User: The target is a PIN domain-containing protein from Bacteroidota, possibly just one domain of it, and the binder is a nanobody.

Target: MKIVVDSNIVFSAILNTKSKVGQLIINGSKYFDFYTVGLLKDEISKHKDKILDLTNYTEDQFVDTFHLITSRLVFVDDILLTDNDLNKAIDLVSGIDPDDALFIALTNHLVANLWTGDRRLINGLKKKGYLRTLTTDELYEIFLNKQLTTRRKRK

Starting nanobody: ELQLVESGGGLVQAGGSLTVSCAASGFGLGLKIQGWSRQAPGKERELVAGIDRDGSTYYADTVKGRFTISRDNAKNTLYLQMNSLKPEDTAMYYCARGFFRDFALTGIAYWGQGTQVTVSG

The predicted pose of the binder on its target:
């Protein structure tokens, strides 16, 4: 199951690996294929000092956490997105939030679902007939169901 | 790449009003906040107004009640309406976008080139 992870979800996982978001990324990679936009990796590194301010991490703890979370994600270079992918995404997010266009383009390109906590985005897309989103709670329910099925198959 | 371009700066007399705007082009990375900072000669840059995706606003104490931030998502444009301008409001004004809901300069990912506001008298 292909999941595109928005920037807020990635930052939230780094800020707290013990959160529902953090645990889904860390433990969910055996059930889900997590993708995000390639440019985001460098942007996380540029915000190290902000992340240290928001947490009690040492610099070593930041490095370990960064590798733990980013090793679970496939960072897709935006050069792989066609002009058609981008234009359709721009039209979808028009009047909602233009900053989400790249994640929508990637979601469509991969035929995936966008993992987001942004209710305004979810509701705006729903009004346009776009339903390829998952909240954290929805993804967590899928994760629990997959765990239960896997446990039933274990000897 | 997301690019931010400010406009609407100029010379205005004390007590006057001015609106600056910021047009965005290209692709953001799911940014949470938009804001305005300023830098006066010989001073550090300060964040004077911010707005998040939910419409929650922030204003520095030095501008509260005089400045109003707003946005038009259809035009991908951010505005700062500045009323009751004072000579101490003279600065280069920069629009900004960032990943974090707090309105701190360290959380800003993208900056514009700036537009000059000069308040005389």
């Amino acid at each position: 199951m292909k999941i595109v992870v928005d920037s807020n979800i990635v930052f939230s996982a780094i800020l707290n690996t013990k959160s529902k978001v953090g645990q889904l990324i860390i433990n969910g990679s055996k059930y889900f294929d997590f993708y995000t936009v390639g440019l985001l990796k460098d942007e996380i590194s540029k915000h190290k000092d902000k992340i240290l301010d928001l947490t009690n991490y040492t610099e070593d703890q930041f490095v370990d956490t960064f590798h733990l979370i980013t090793s679970r994600l496939v960072f897709v270079d935006d050069i792989l997105l066609t002009d058609n992918d981008l234009n359709k995404a721009i039209d979808l997010v028009s009047g909602i939030d233009p900053d989400d266009a790249l994640f929508i383009a990637l979601t469509n390109h991969l035929v995936a679902n966008l993992w987001t906590g942004d209710r305004r985005l979810i509701n705006g897309l729903k009004k346009k007939g776009y339903l390829r989103t998952l909240t954290t709670d929805e993804l967590y329910e899928i994760f629990l169901n997959k765990q239960l099925t896997t446990r039933r198959k274990r000897k | 790449e997301l690019q931010l371009v400010e406009s609407g700066g100029g010379l205005v007399q004390a007590g006057g009003s001015l609106t600056v705007s910021c047009a965005a082009s290209g692709f953001g990375l799911g940014l949470k906040i938009q804001g305005w900072s300023r830098q006066a000669p010989g001073k550090e840059r300060e964040l004077v107004a911010g707005i998040d995706r939910d419409g929650s606003t922030y204003y520095a104490d030095t501008v509260k009640g005089r400045f109003t931030i707003s946005r038009d998502n259809a035009k991908n444009t951010l505005y700062l309406q500045m009323n009751s301008l004072k000579p101490e409001d003279t600065a280069m004004y920069y629009c900004a976008r960032g990943f974090f809901r707090d309105f701190a300069l360290t959380g800003i990912a993208y900056w514009g080139q700036g537009t000059q506001v000069t308040v005389s008298g």

What site does the nanobody cover?

Model: The site combines an acidic cluster (Asp97, Asp99, Asp100, Asp118), a hydrophobic patch (Leu86, Ile90, Ala101, Leu102) and a helical surface bearing Phe11, Glu43, His47 and Lys50. The binder's CDR1 loop covers the patch and reaches target Ser7 and Asp99, CDR2 faces the acidic cluster, and CDR3 lies on the helical surface. Numbering is sequential along each chain and follows no antibody scheme.

None of these binders has been made or assayed, so structures and binding outcomes alike are predictions.

User: What does Lys32 to Gln do in the binder's CDR1?

Model: This variant is predicted to bind more tightly than the starting nanobody, and it becomes the working design. Lysine and glutamine both rest against target Asn8, so the contacts do not explain the gain. A neutral amide may simply suit that uncharged polar neighbour better than a positive charge does.

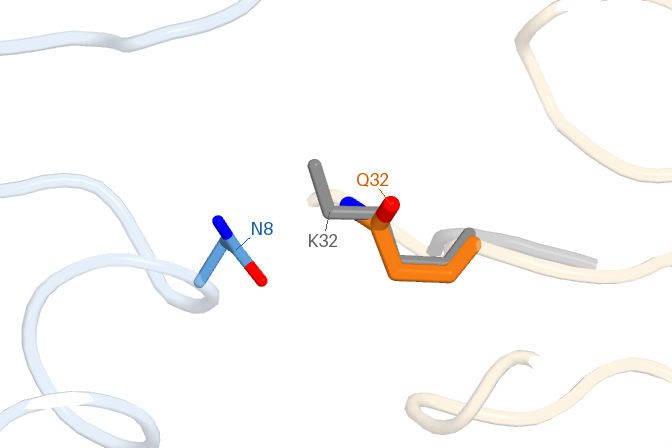
Binder Lys32 to Gln beside target Asn8, with the old side chain in gray, the new one in orange and the target in blue. Throughout, dashed lines are the polar contacts of just the one model drawn; the text goes by what most predictions agree on, which may be fewer bonds.

User: What about Arg53 to His in CDR2?

Model: It is predicted to bind far more weakly than the working design, so Arg53 stays. The arginine forms salt bridges with target Asp97, Asp100 and Asp118, whereas the histidine variant has no reliable placement. Histidine is shorter and mostly neutral, so it probably lacks both the reach and the charge for this cluster.

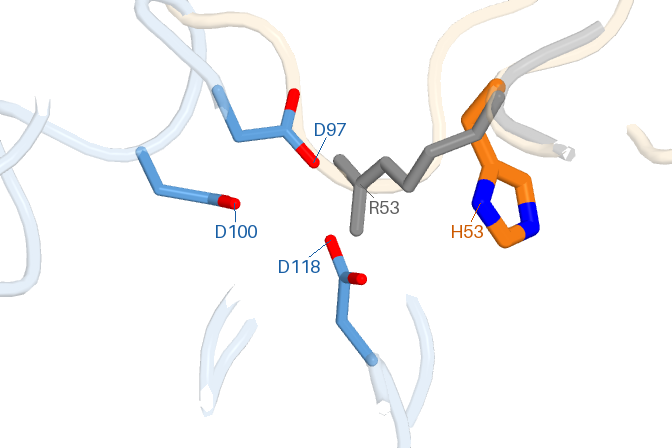
Arg53 to His, overlaid on the earlier design's pose, with target Asp97, Asp100 and Asp118.

User: And Thr106 to Trp in CDR3?

Model: The variant is predicted to bind much worse and is set aside. Thr106 only grazes target His47 and Lys50, and tryptophan does no more than brush Lys50. These contacts do not account for so large a loss, though the bulky ring might disturb the loop.

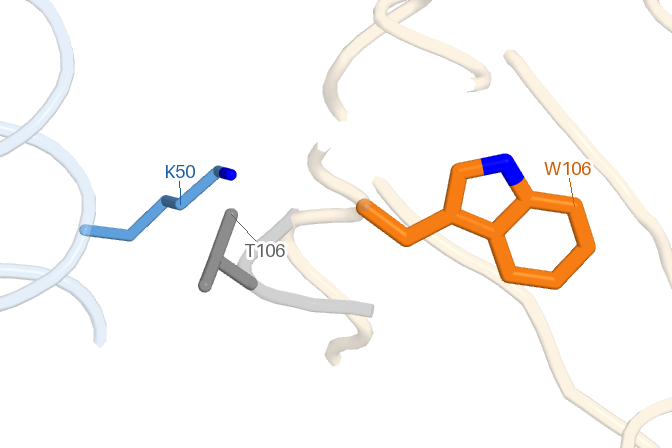
Thr106 to Trp near target Lys50, with the old binder overlaid on the new pose.

User: How does Leu31 to Ala in CDR1 fare?

Model: Predicted binding is much weaker, and leucine is kept. Leu31 lies against target Asp99, while alanine makes no lasting contact. The backbone of binder Gly30 also loses its hydrogen bond to target Ser7, which suggests that leucine helps position the neighbouring stretch of loop.

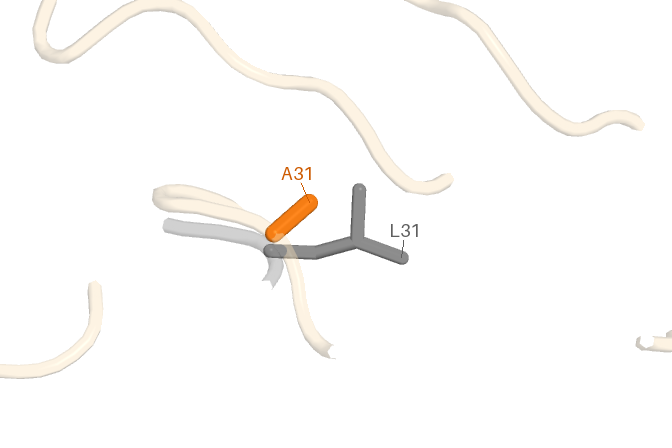
Leu31 to Ala, with the old binder overlaid on the new pose.

User: What happens with Thr106 to Tyr?

Model: It is predicted to bind worse than the working design, so Thr106 remains. Tyrosine makes fuller contact with target Lys50 than threonine does, but Asn73 in the binder's framework loses contact with target Pro98. The setback is smaller than with tryptophan, yet neither ring helps, perhaps because extra bulk here alters how the binder sits.

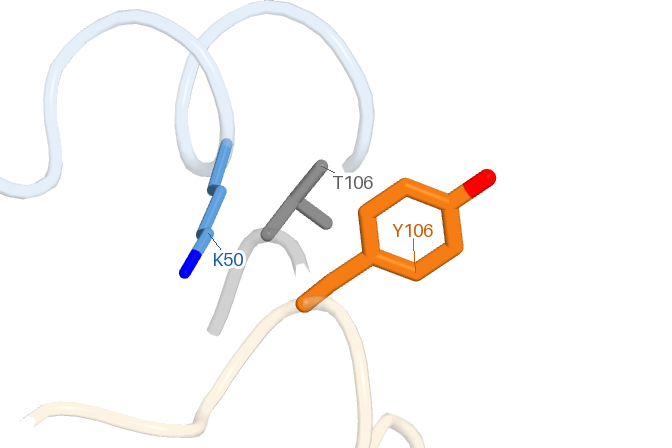
Thr106 to Tyr beside target Lys50.

User: What is the effect of Leu29 to Tyr in CDR1?

Model: This substitution is predicted to weaken binding greatly and is not kept. Leu29 nestles against target Leu39 and Glu43 while its backbone hydrogen-bonds to Ser7. The tyrosine variant gives no dependable complex; its larger, rigid side chain may not fit the space that leucine occupies.

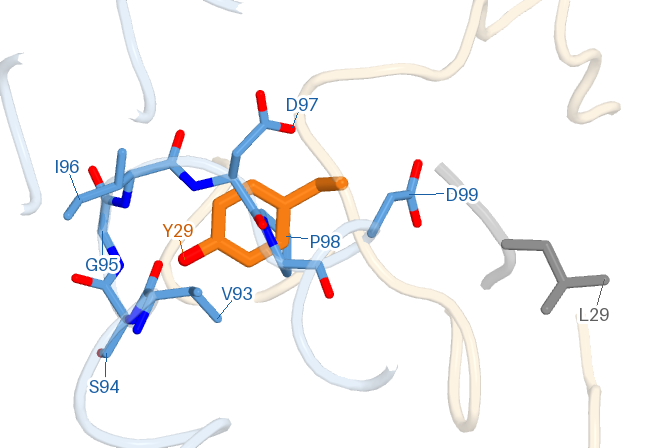
Leu29 to Tyr, overlaid on the earlier design's pose, with target residues Val93 through Asp99.

User: And Leu31 to Lys?

Model: With lysine, the nanobody is predicted to bind far worse, so Leu31 stays. Leucine's contact with target Asp99 might suggest room for a salt bridge, but the variant cannot be placed with confidence. Taken with alanine, this hints that the loop needs leucine's shape and hydrophobic bulk.

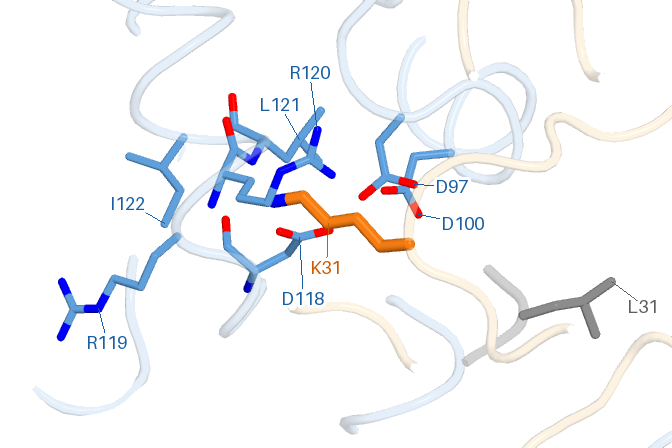
Leu31 to Lys, overlaid on the earlier design's pose, with target Asp97, Asp100 and Asp118 through Ile122.

User: What does Phe100 to Glu do in CDR3?

Model: It is predicted to bind much more weakly and is dropped. The ring of Phe100 sits among target Phe11, His47, Lys50 and Leu54, while the glutamate variant has no well-defined binding position. A carboxylate is probably a poor replacement for that nonpolar surface, even with a lysine nearby.

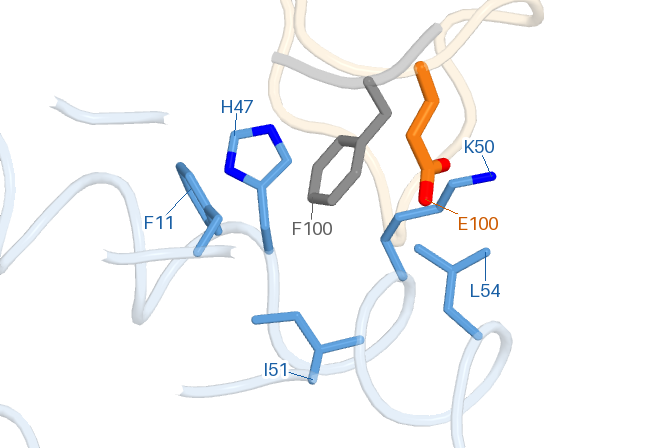
Phe100 to Glu, overlaid on the earlier design's pose, with target Phe11, His47, Lys50, Ile51 and Leu54.

User: How about Gly30 to Met in CDR1?

Model: The variant is predicted to bind better and becomes the working design, now carrying Gln32 and Met30. Glycine's backbone hydrogen-bonds to target Ser7 and to the backbone of Asp99. Methionine keeps those bonds, adds hydrogen bonding from its backbone to Asp99, and lays its side chain against target Asp6, Asp100 and Phe103.

Other contacts shift too. Binder Leu29 trades target Glu43 for Phe103, binder Leu31 swaps its packing against Asp99 for a backbone hydrogen bond to it, and binder Asn73 loses contact with target Pro98. The flexible methionine plausibly fills space that glycine leaves empty.

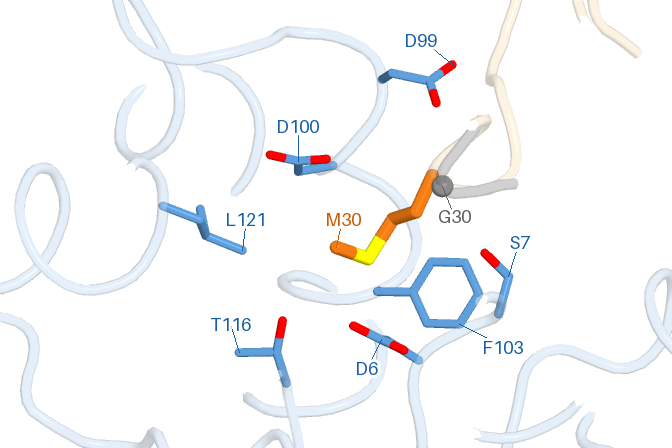
Gly30 to Met among target Asp6, Ser7, Asp99, Asp100, Phe103, Thr116 and Leu121.

User: With Met30 in place, what does Leu31 to Gly do?

Model: It is predicted to bind far more weakly than the new working design, which keeps Leu31. Leucine now meets target Asp99 through a backbone hydrogen bond that glycine could in principle make, yet the variant's placement is unreliable. As with alanine and lysine, the likely cost is losing leucine's support for the loop.

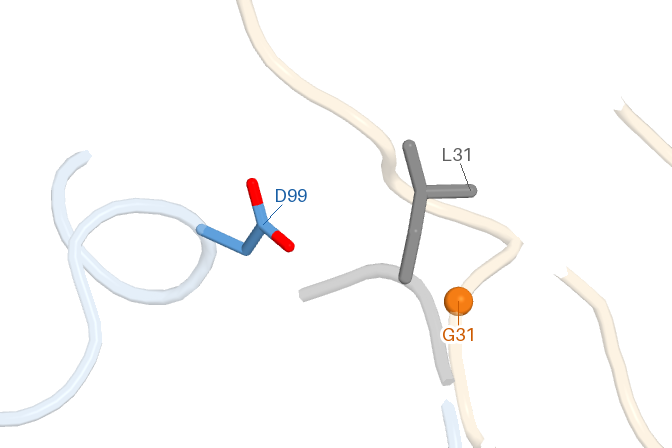
Leu31 to Gly beside target Asp99.

User: What about Gly28 to Arg, also in CDR1?

Model: Much worse binding is predicted, so glycine is retained. Gly28 only skims target Asp99 and Leu102, and no convincing complex emerges with arginine. Although its charge complements the nearby aspartate, the long side chain may crowd the interface or change the loop's course.

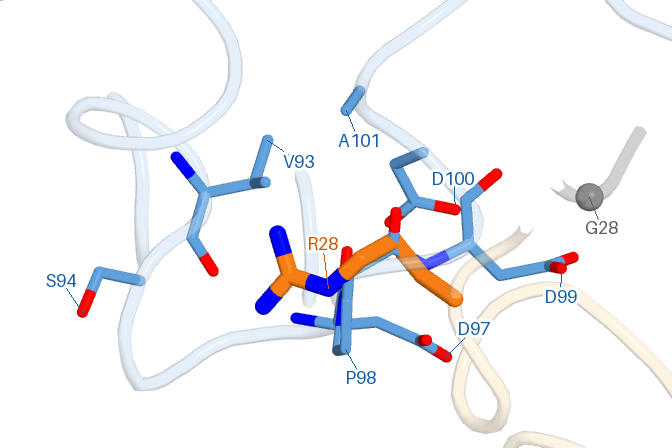
Gly28 to Arg, overlaid on the earlier design's pose, with target Val93, Ser94 and Asp97 through Ala101.

User: How does Ile108 to Asn in CDR3 turn out?

Model: This variant is predicted to bind far worse and is not carried forward. Isoleucine has only a glancing contact with target His47, whereas asparagine hydrogen-bonds to the backbone of target Lys46. However, binder Leu29 and Phe99 lose their contacts with target Val37 and Leu40 respectively, and binder Met30 loses its backbone bond to Ser7. The new bond seems to come at the expense of the wider fit.

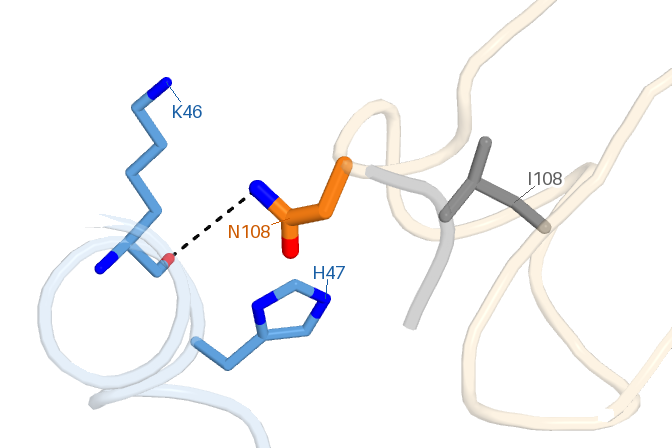
Ile108 to Asn with target Lys46 and His47.

User: And Gly28 to Asp?

Model: The nanobody is predicted to bind much more weakly, and Gly28 stays. Glycine's faint contacts with target Asp99 and Leu102 give way to an uncertain placement. Repulsion from Asp99 could contribute, but arginine also does badly, so a need for glycine's small size or backbone freedom better fits both results.

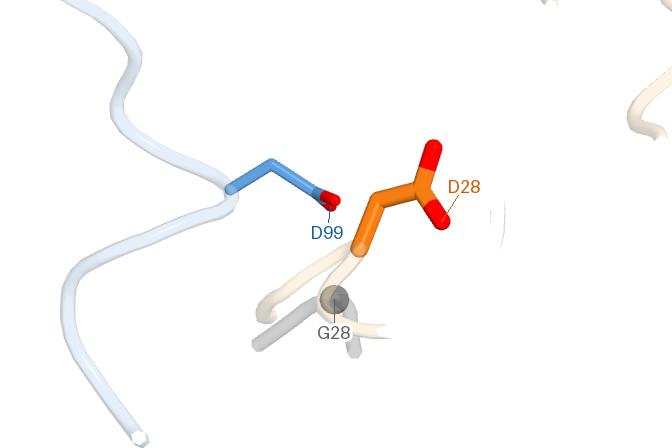
Gly28 to Asp, overlaid on the earlier design's pose, with target Asp99.

User: What happens with Phe99 to Leu in CDR3?

Model: It is predicted to bind much worse, so phenylalanine is kept. Phe99 contacts target Ser7, Phe11, Leu40, Glu43 and His47, while leucine instead meets Leu102 in another part of the site. Binder Leu29 also loses target Leu39, and binder Met30 loses its bonds to Ser7 and the Asp99 backbone. The ring appears to set the binder's orientation in a way that a smaller hydrophobic group cannot.

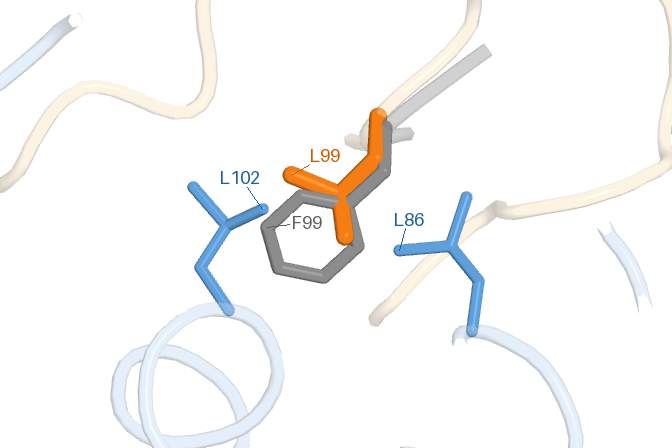
Phe99 to Leu with target Leu86 and Leu102, the old binder overlaid on the new pose.

User: What does Gly107 to Leu do in the same loop?

Model: Binding is predicted to be far weaker, leaving the working design unchanged. Gly107 is at the edge of contact with target His47 and Lys50, and the leucine variant yields no trustworthy arrangement. The contacts explain little here, but CDR3 may need glycine's flexibility.

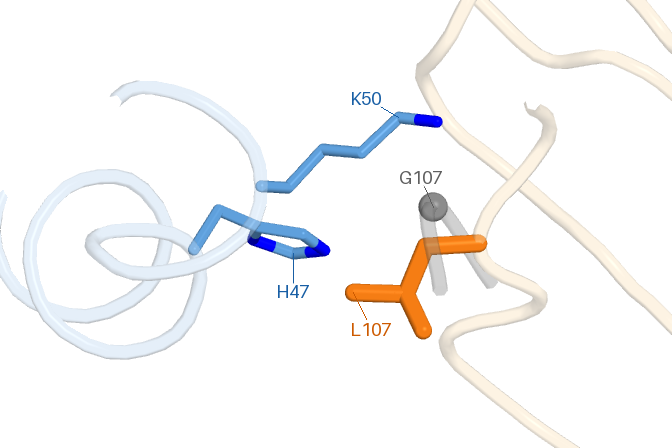
Gly107 to Leu, overlaid on the earlier design's pose, with target His47 and Lys50.

User: How about Ala109 to Arg, further along CDR3?

Model: That variant is predicted to bind far worse and is set aside. Alanine lightly touches target Glu43 and His47. Arginine could in principle pair with the glutamate, but no reliable complex supports this, and the position may have too little room for it.

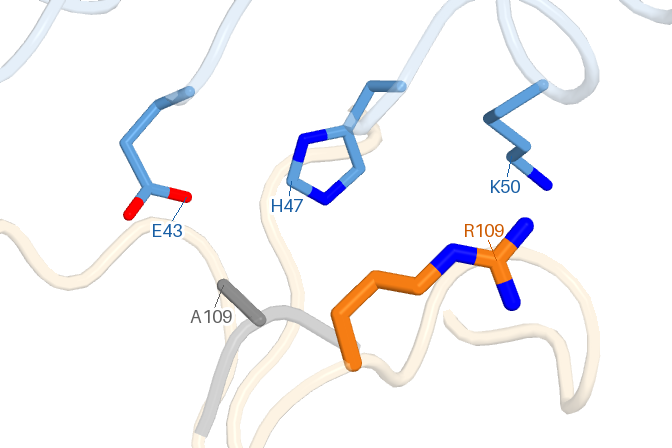
Ala109 to Arg, overlaid on the earlier design's pose, with target Glu43, His47 and Lys50.

User: And Phe100 to Tyr?

Model: It is predicted to bind much more weakly, so Phe100 remains against target Phe11, His47, Lys50 and Leu54. Tyrosine adds only a hydroxyl, yet the binder's position becomes uncertain. Together with the glutamate result, this suggests that the spot tolerates polar oxygen atoms poorly.

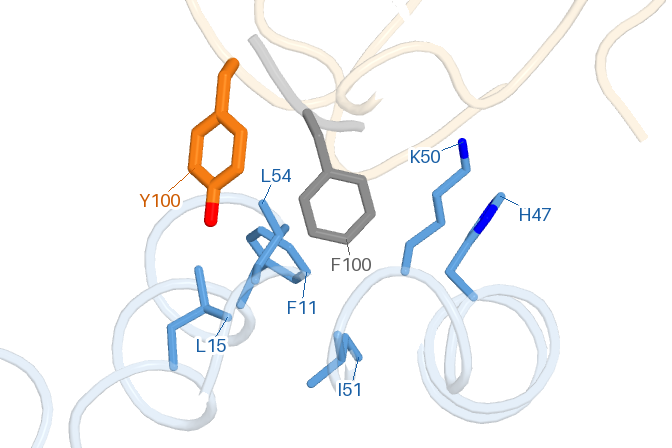
Phe100 to Tyr with target Phe11, Leu15, His47, Lys50, Ile51 and Leu54.

User: Which design comes out best overall?

Model: The nanobody carrying Lys32 to Gln and Gly30 to Met does. It is predicted to bind far more tightly than the starting design, and its interface is modelled with confidence.

Final nanobody: ELQLVESGGGLVQAGGSLTVSCAASGFGLMLQIQGWSRQAPGKERELVAGIDRDGSTYYADTVKGRFTISRDNAKNTLYLQMNSLKPEDTAMYYCARGFFRDFALTGIAYWGQGTQVTVSG

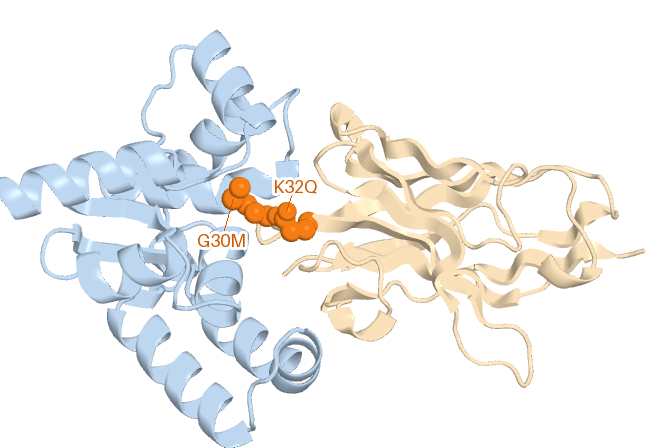
The whole final complex, with the target in pale blue, the binder in pale orange and the side chains that differ from the start as orange spheres.

User: What does this target want from a binder?

Model: The predictions favor a largely hydrophobic CDR1 whose backbone hydrogen-bonds to target Ser7 and Asp99. Binder Phe27 covers the patch around target Leu86, though no variant probes it. Leucine at 29 and methionine at 30 both reach target Phe103, leucine at 31 probably supports the loop, and neutral glutamine is preferred to lysine at 32.

In CDR2 they favor a long, positive arginine at 53, which in the final model pairs with target Asp97, Asp99, Asp100 and Asp118. In CDR3 they favor phenylalanines at 99 and 100, against target Phe11 and His47. Polar contacts surround these: binder Arg97 pairs with target Asp99, binder Asp102 and Thr106 engage target Lys50, and binder Tyr110 hydrogen-bonds to target Glu43. Framework Arg71 lies near target Arg120, a possible repulsion that remains unexplored.

The predictions argue against enlarging binder Gly28, Leu29, Thr106, Gly107 or Ala109, shrinking Leu31 or Phe99, and making Phe100 or Ile108 more polar. A nearby opposite charge is not reason enough to introduce a charged residue. Added bulk is favored where, as at position 30, it gains contact while preserving CDR1's backbone hydrogen bonds to the target.